The starting design was a nanobody (VHH) set against a largely helical face of a DUF6680 family protein from Bradyrhizobium, possibly one domain of it. All structures and effects described here were computed, and no binding was measured.

Target sequence: MEGFREKNARRLTIFRTLMATRATNQSPAHVEALNAAPIDFYKDKQVMDAWEEYFMHLTSEPGNNPTWGPRRVDLFVKLLALIGAKVGYDFNVAQMNRIYFPNGRSRHR

Starting design: QVQLQESGGGLVQAGGSLRLSCAVSGITVSDYNMYWYRQAPGKQRELVAIIRDDGSTLYADSAKGRFTISRDNTKNTVYLQMDNLKPEDTAVYYCNAYNSSGQYWGQGTQVTVSS

A model of the two together, with the target as the first chain:
């Protein structure tokens, strides 16, 4: 049976990867972390509900809906904030929006 | 061995109704989040309805007010009631079961809505 520390380490990795790649949401690392979340957070209802809302939006057709893009960002930031809270990060959606980098560019360190 | 078997698809006129069934063996449906997806030719697979292990539901905007997901635990079966069907609902519909132990897919059932 998997230990508590191992699960928390994977959850933290998911959070850090999603944060680091938030401006490159189609990158392999981002997609891998997103797909891992429903595995490592399955019994966390808040995270799972937010993940399912986000994923359902991602599979929908954008069409000519001008709010499709802004809604994607809102749902993603909500999910990221919930995941962050579960791994010990206490910050809000406004703080996350302030550091977001659009159009697939990332800031390397 | 886990098996999800969809049925109930077919040809229907616009405005009509169909009820899809997903008969499940090898797992207990109430232990899983159960999903209906659809995929039309040349389009990405769309998640249209969820019934969660606690019984709560979620619907895509394209399905709200027309589709109803439900579960019969005694028959180990999930349903998708589709009313007021439109030609754009034409697709292969897939049942999916998900939890931390695994993910399983059915083979799909064709729904064709004629104008």
């Amino acid at each position: 049976m998997e230990g508590f520390r191992e699960k928390n380490a994977r959850r933290l990795t998911i959070f850090r990867t999603l944060m680091a790649t938030r401006a490159t949401n189609q990158s392999p690392a981002h997609v891998e972390a997103l797909n891992a979340a429903p595995i490592d957070f399955y019994k966390d209802k808040q995270v799972m509900d937010a993940w399912e809302e986000y994923f359902m939006h991602l599979t929908s057709e954008p069409g000519n809906n001008p709010t499709w893009g802004p809604r994607r960002v809102d749902l993603f930031v909500k999910l990221l904030a919930l995941i962050g809270a579960k791994v010990g990060y206490d910050f809000n959606v406004a703080q996350m929006n302030r550091i977001y980098f659009p159009n697939g560019r990332s800031r390397h360190r | 061995q886990v098996q999800l078997q969809e049925s109930g698809g077919g040809l229907v006129q616009a405005g009509g109704s169909l009820r899809l069934s997903c008969a499940v063996s090898g797992i207990t449906v109430s232990d899983y989040n159960m999903y209906w997806y659809r995929q039309a030719p040349g389009k990405q697979r769309e998640l249209v309805a969820i019934i969660r292990d606690d019984g709560s539901t979620l619907y895509a905007d394209s399905a709200k007010g027309r589709f109803t997901i439900s579960r019969d635990n005694t028959k180990n079966t999930v349903y998708l009631q589709m009313d007021n069907l439109k030609p754009e609902d034409t697709a292969v519909y897939y049942c999916n079961a998900y939890n931390s132990s695994g993910q399983y897919w059915g083979q799909g059932t064709q729904v064709t809505v004629s104008s």

Residues are numbered sequentially along each chain, not by an antibody scheme, and belong to the binder unless marked as the target's. In the middle of the interface, N33, Y35, I50 and R52 surrounded target E52, with R52 forming salt bridges to target D49 and E52. On one side, Y98, N99 and S100 of CDR3 lay against target Y42, and D54 paired with target K45. On the other, Y37, L47, L58 and A60 covered the hydrophobic patch at target F55 and M56.

## Trial 1

Y35F+L58K had a positive predicted effect and became the template, the design on which subsequent mutations were made. In CDR2, K58 kept the leucine's contact with target M56 and added salt bridges to target D49 and E52. In CDR1, F35 lacked the hydroxyl that had bonded to target E52 and rested against target W51 instead. The new charge pairing plausibly outweighed the lost hydrogen bonding, although neither mutation was tested alone.

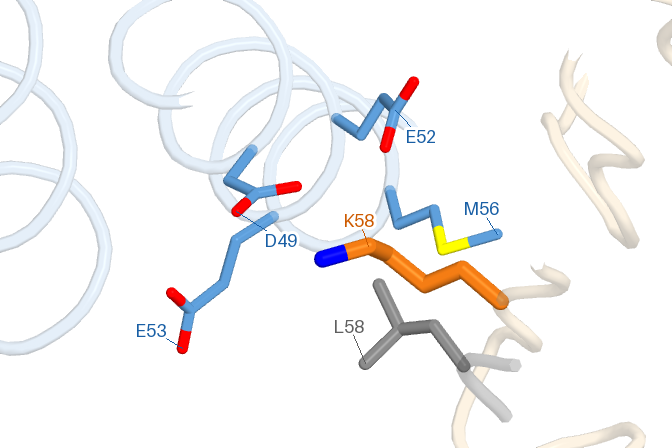
L58K beside target D49, E52, E53 and M56, with the old side chain gray, the new one orange and target residues blue. These views use one predicted model apiece and draw its polar contacts as dashes; only those that persist from model to model count as bonds in the text.

## Trial 2

The predicted effect of N33W+N99Y was strongly negative. Both asparagines, in CDR1 and CDR3 respectively, had touched target Y42, and the variant could not be placed reliably. Two aromatic rings may have overcrowded that site.

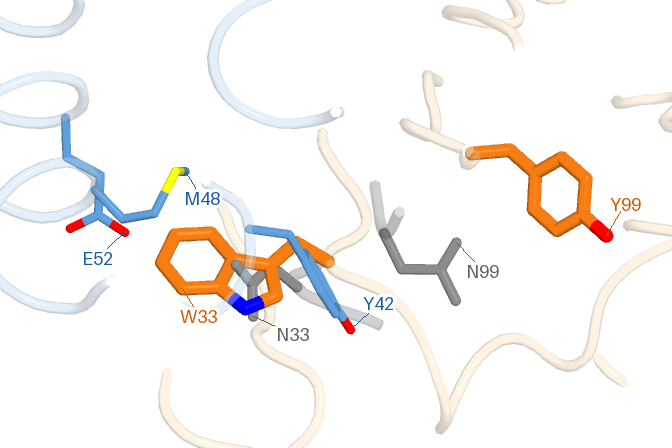
N33W+N99Y with target Y42, M48 and E52.

## Trial 3

For F35Y+D53E+Y59G, the predicted effect was negative. Y35 regained its hydrogen bond to target E52, but E53 in CDR2 lost the aspartate's salt bridge to target K43. The bridges from D54 to target K45 and from K58 to target D49 also disappeared, suggesting poorer charge pairing across CDR2.

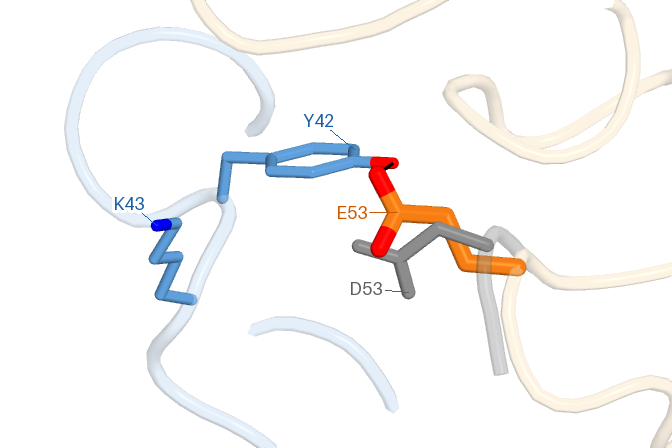
D53E beside target Y42 and K43.

## Trial 4

Y59D+S100R+G102D gave a large negative predicted effect, with no dependable binding arrangement. S100 had lain against target Y42, whereas Y59 and G102 had only grazed target M56 and I39, respectively. These contacts did not identify the cause.

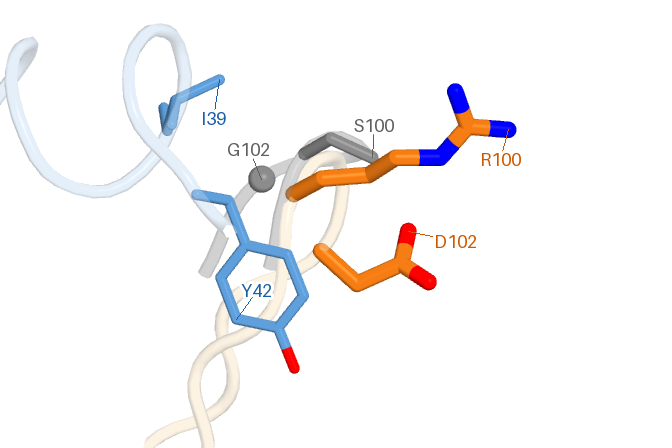
S100R+G102D near target I39 and Y42.

## Trial 5

With R52Y+D54E+G102I, the prediction was sharply negative and the binder's position became uncertain. Tyrosine could not reproduce the salt bridges from R52 to target D49 and E52, a likely cost, although lengthening D54 opposite target K45 or replacing the CDR3 glycine could also have mattered.

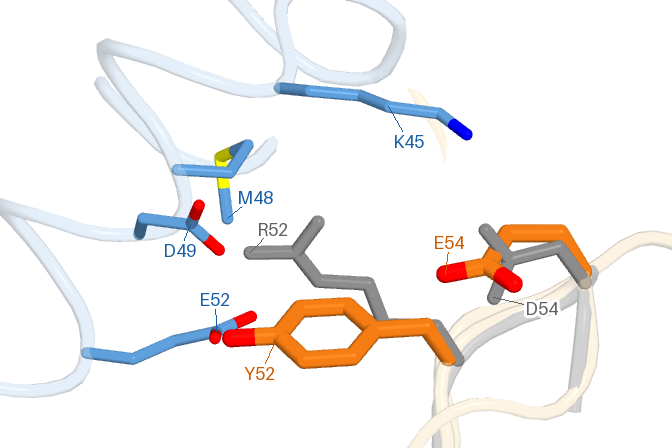
R52Y+D54E overlaid on the template's pose, with target K45, M48, D49 and E52.

## Trial 6

F35A+D53S+K58R was strongly negative in its predicted effect. A35 no longer reached target W51, and neutral S53 kept a hydrogen bond to target Y42 but lost the packing there and the salt bridge to target K43. R58 reproduced the lysine's contacts, while R52 and D54 lost their bridges to target D49 and K45, respectively. Thinner packing and fewer charge pairs probably both contributed.

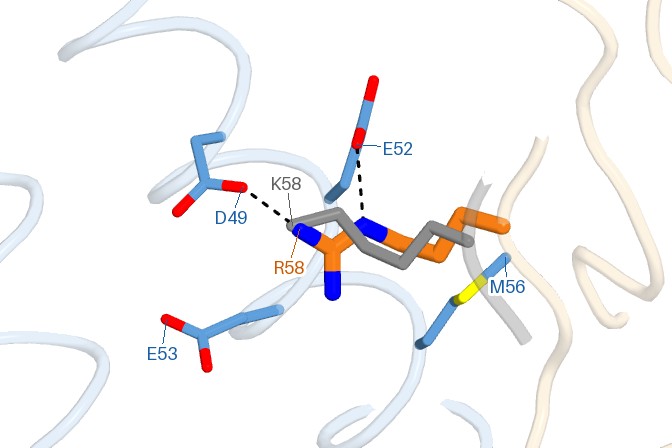
K58R among target D49, E52, E53 and M56.

## Trial 7

A large negative effect was predicted for I50L+G102L, and no well-defined complex emerged. I50 in CDR2 had fitted against target E52 and M56. Leucine's different branching may have fitted poorly, or CDR3 may have needed the flexibility of G102.

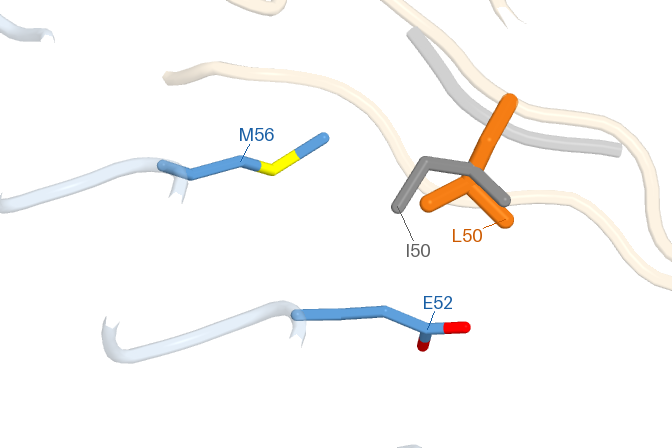
I50L beside target E52 and M56.

## Trial 8

V29I+I50S+Y98K had a positive predicted effect and was carried forward as the template. S50 replaced hydrophobic packing with a hydrogen bond to target E52, plausibly a better match for a carboxylate. K98 still touched target P38 but not target I39, and I29 in CDR1, like the valine, made no stable contact. Framework K43 gained a salt bridge to target E61, while F35 and Y37 lost their packing against target W51 and F55, respectively. No single mutation could be credited.

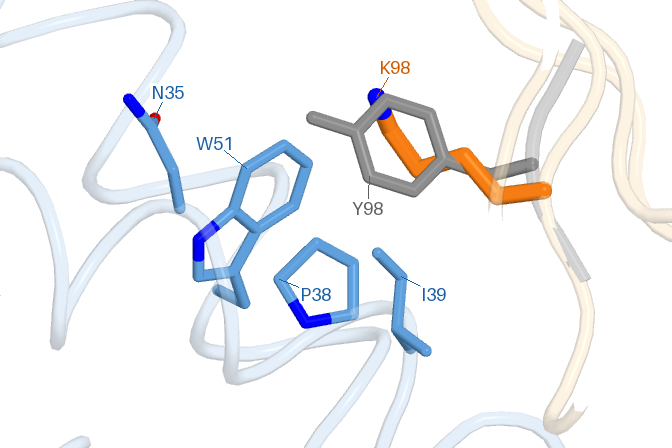
Y98K with target N35, P38, I39 and W51.

## Trial 9

The predicted effect of N33V+N99W+S100I was heavily negative, leaving the binding mode unresolved. All three original residues had contacted target Y42, and N33 had also bonded to its backbone. Hydrophobic replacements may have disrupted this compact polar cluster.

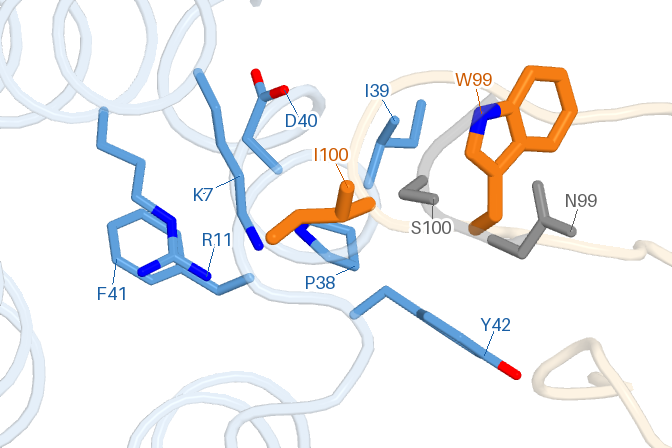
N99W+S100I overlaid on the template's pose, with target residues including P38, I39 and Y42.

## Trial 10

F35L+D53E+Q103H produced a strongly negative prediction, without a reliable placement. D53 had engaged target Y42 and K43, Q103 in CDR3 had rested on target I39, and F35 had made only glancing contacts. Which change mattered was unclear.

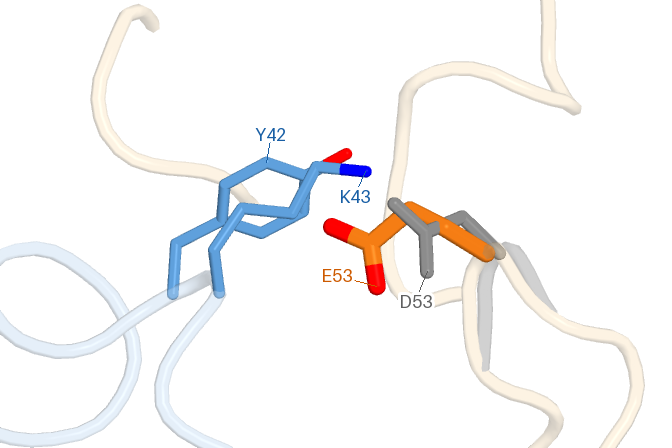
D53E overlaid on the template's pose, beside target Y42 and K43.

## Trial 11

For F35Y+D53E+S101D, the predicted effect was positive, and the variant became the template. The restored Y35 packed against target W51 and E52 and hydrogen-bonded to the latter. E53 lay against target Y42 and K43 without the aspartate's hydrogen bond or salt bridge, and position 101 in CDR3 still had no lasting contact. Because F35Y+D53E had also appeared in the negative trial 3, the difference presumably came from the third mutation or the altered template, where S50 now shared target E52 with Y35.

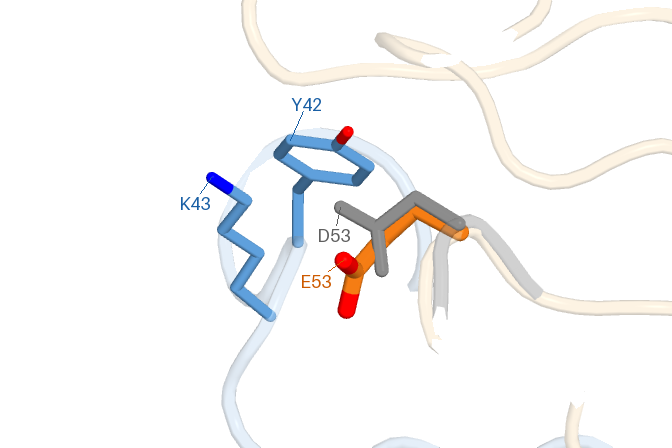
D53E with target Y42 and K43.

## Trial 12

D31V+Q103I had a negative predicted effect. V31 in CDR1 preserved the backbone hydrogen bond to target Y42, I103 still touched target I39, and contacts were gained elsewhere. The contacts therefore did not explain the decline.

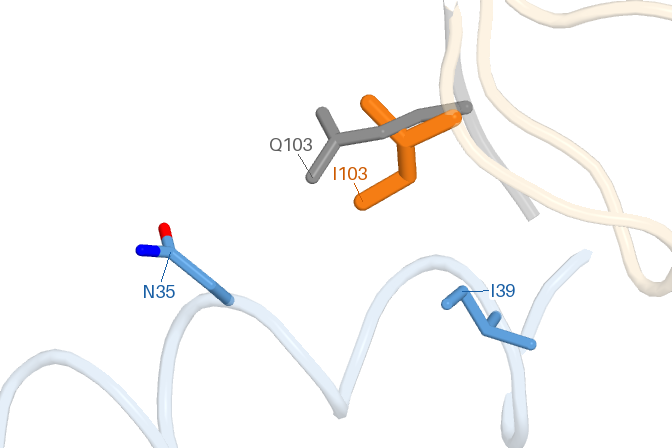
Q103I near target N35 and I39.

## Trial 13

With S50E+K98R+S100K, the predicted effect was strongly negative and no convincing complex formed. S50 had bonded to target E52, so a glutamate there probably brought like charges together. The CDR3 mutations, beside target P38 and Y42, may have added to the cost.

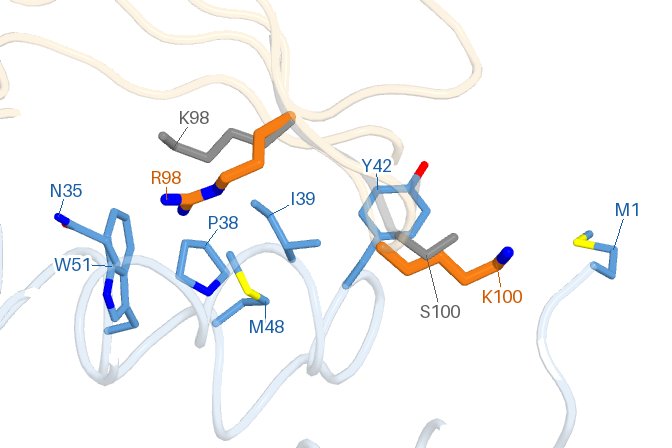
K98R+S100K overlaid on the template's pose, with target residues including P38, I39 and Y42.

## Trial 14

N99L+S100G+Q103N carried a large negative predicted effect. L99 stayed against target Y42, but G100 only skimmed it, and D31, N33 and E53 lost their contacts with it. The shorter N103 no longer reached target I39. This side of the interface appeared to have loosened as a whole.

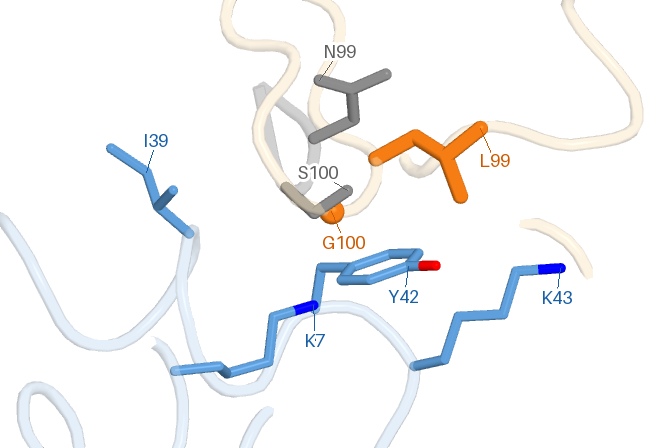
N99L+S100G with target K7, I39, Y42 and K43.

## Trial 15

The predicted effect of Y32W+S100R was essentially neutral, and the template was retained. W32 in CDR1, like the tyrosine, hardly met target Y42. R100 kept the contact with target Y42 but put its positive charge near target K43, and Q103 left target I39. New bonds from D31 to target Y42 and K43 may have compensated.

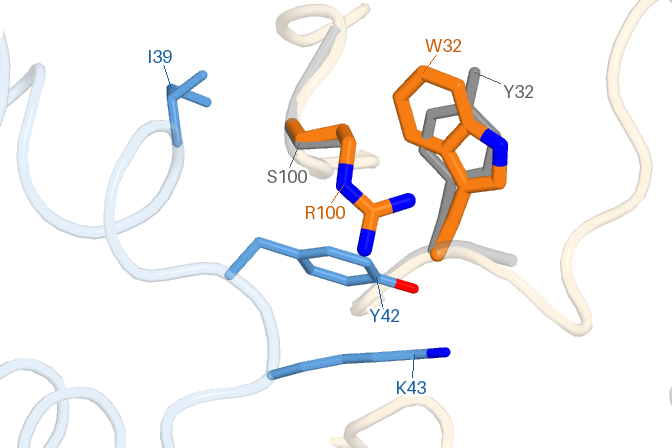
Y32W+S100R near target I39, Y42 and K43.

## Trial 16

R52L+K58R+K98R gave a sharply negative prediction. L52 lost the salt bridges to target D49 and E52, and R58, though still charged, did not retain the lysine's bridge to target D49. R98 added a contact with target I39, apparently too little to offset the unpaired acidic residues.

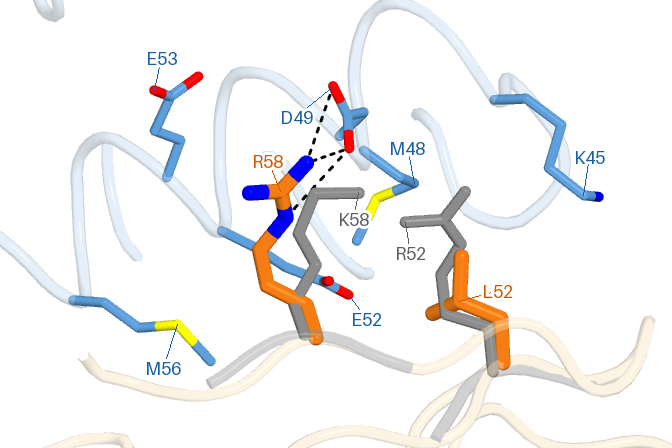
R52L+K58R with target residues including D49, E52 and M56.

## Trial 17

A strongly negative effect was predicted for K58T+G102I+Q103Y. T58 hydrogen-bonded to target E52 and still touched target M56, but gave up the salt bridge to target D49. The CDR3 replacements met target I39 much as before. The lost charge or the lost glycine could have been responsible.

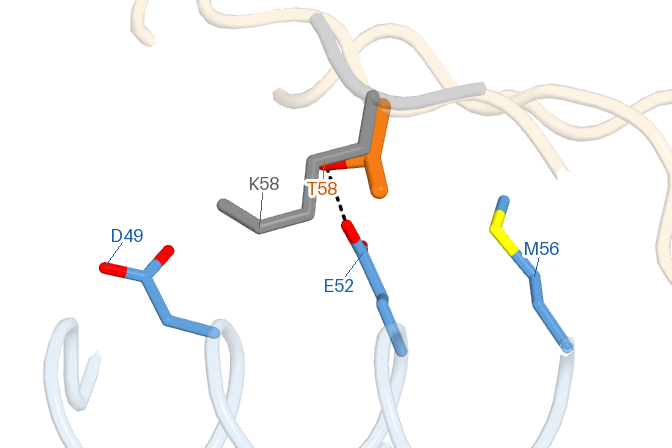
K58T beside target D49, E52 and M56.

## Trial 18

For N33W+S50Y+Y59E, the predicted effect was heavily negative, and the binder could not be positioned with confidence. Large rings replaced small residues that had met target Y42 and E52, possibly causing crowding, while E59 added negative charge near an acidic helix.

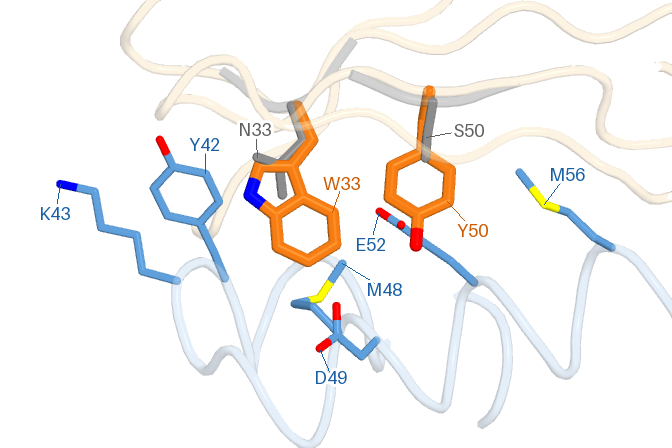
N33W+S50Y overlaid on the template's pose, with target residues including Y42, E52 and M56.

## Trial 19

Y32Q+Y59A+S100F had a negative predicted effect. Positions 32 and 59 remained peripheral, and F100 touched target Y42 as the serine had. The cost may have been indirect, since framework D61 lost its salt bridge to target R71 and Q103 lost contact with target I39.

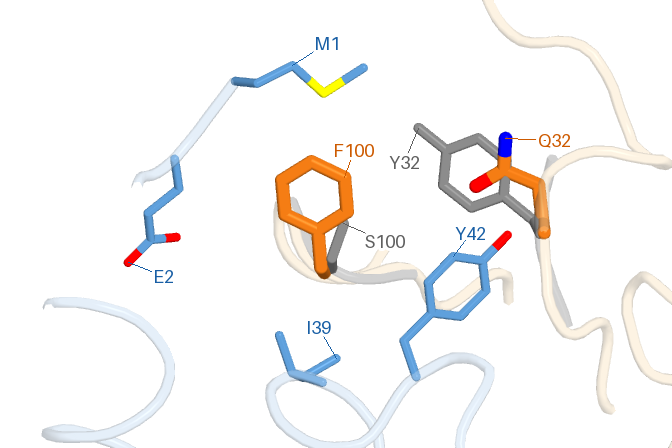
Y32Q+S100F with target M1, E2, I39 and Y42.

## Final design and target preferences

The best design was the template from trial 11, which differed from the start by V29I+I50S+D53E+L58K+Y98K+S101D. Their combined predicted effect was strongly positive, and the interface was modelled with confidence.

Final design: QVQLQESGGGLVQAGGSLRLSCAVSGITISDYNMYWYRQAPGKQRELVASIREDGSTKYADSAKGRFTISRDNTKNTVYLQMDNLKPEDTAVYYCNAKNSDGQYWGQGTQVTVSS

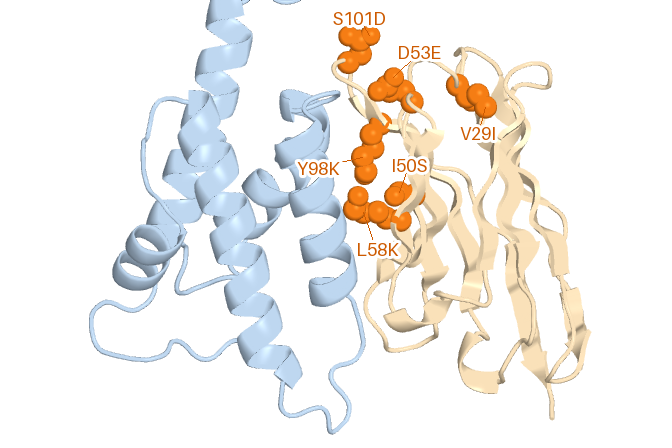
The final complex, with the target pale blue, the binder pale orange and side chains that differ from the start as orange spheres.

Because mutations were always combined, preferences at single positions remained inferences. The predictions favored R52 and K58 as positive partners for target D49 and E52, with hydroxyl groups at Y35 and S50 also bonding to target E52 and an acidic D54 facing target K45. Around target Y42, they favored compact polar residues at N33 and N99, supported by D31, E53 and S100, with K98 and Q103 reaching target P38 and I39. The framework supplied hydrophobic cover through L47 on target W51, F55 and M56, and a further charge pair between D61 and target R71.

The predictions disfavored combinations that removed the charge at 52 or 58, put hydrophobic or aromatic residues at 33 or 99, or placed leucine, glutamate or tyrosine at 50. Every variant that replaced Y59 or G102 also fared worse, so the predictions favored keeping both despite their slight contact with the target.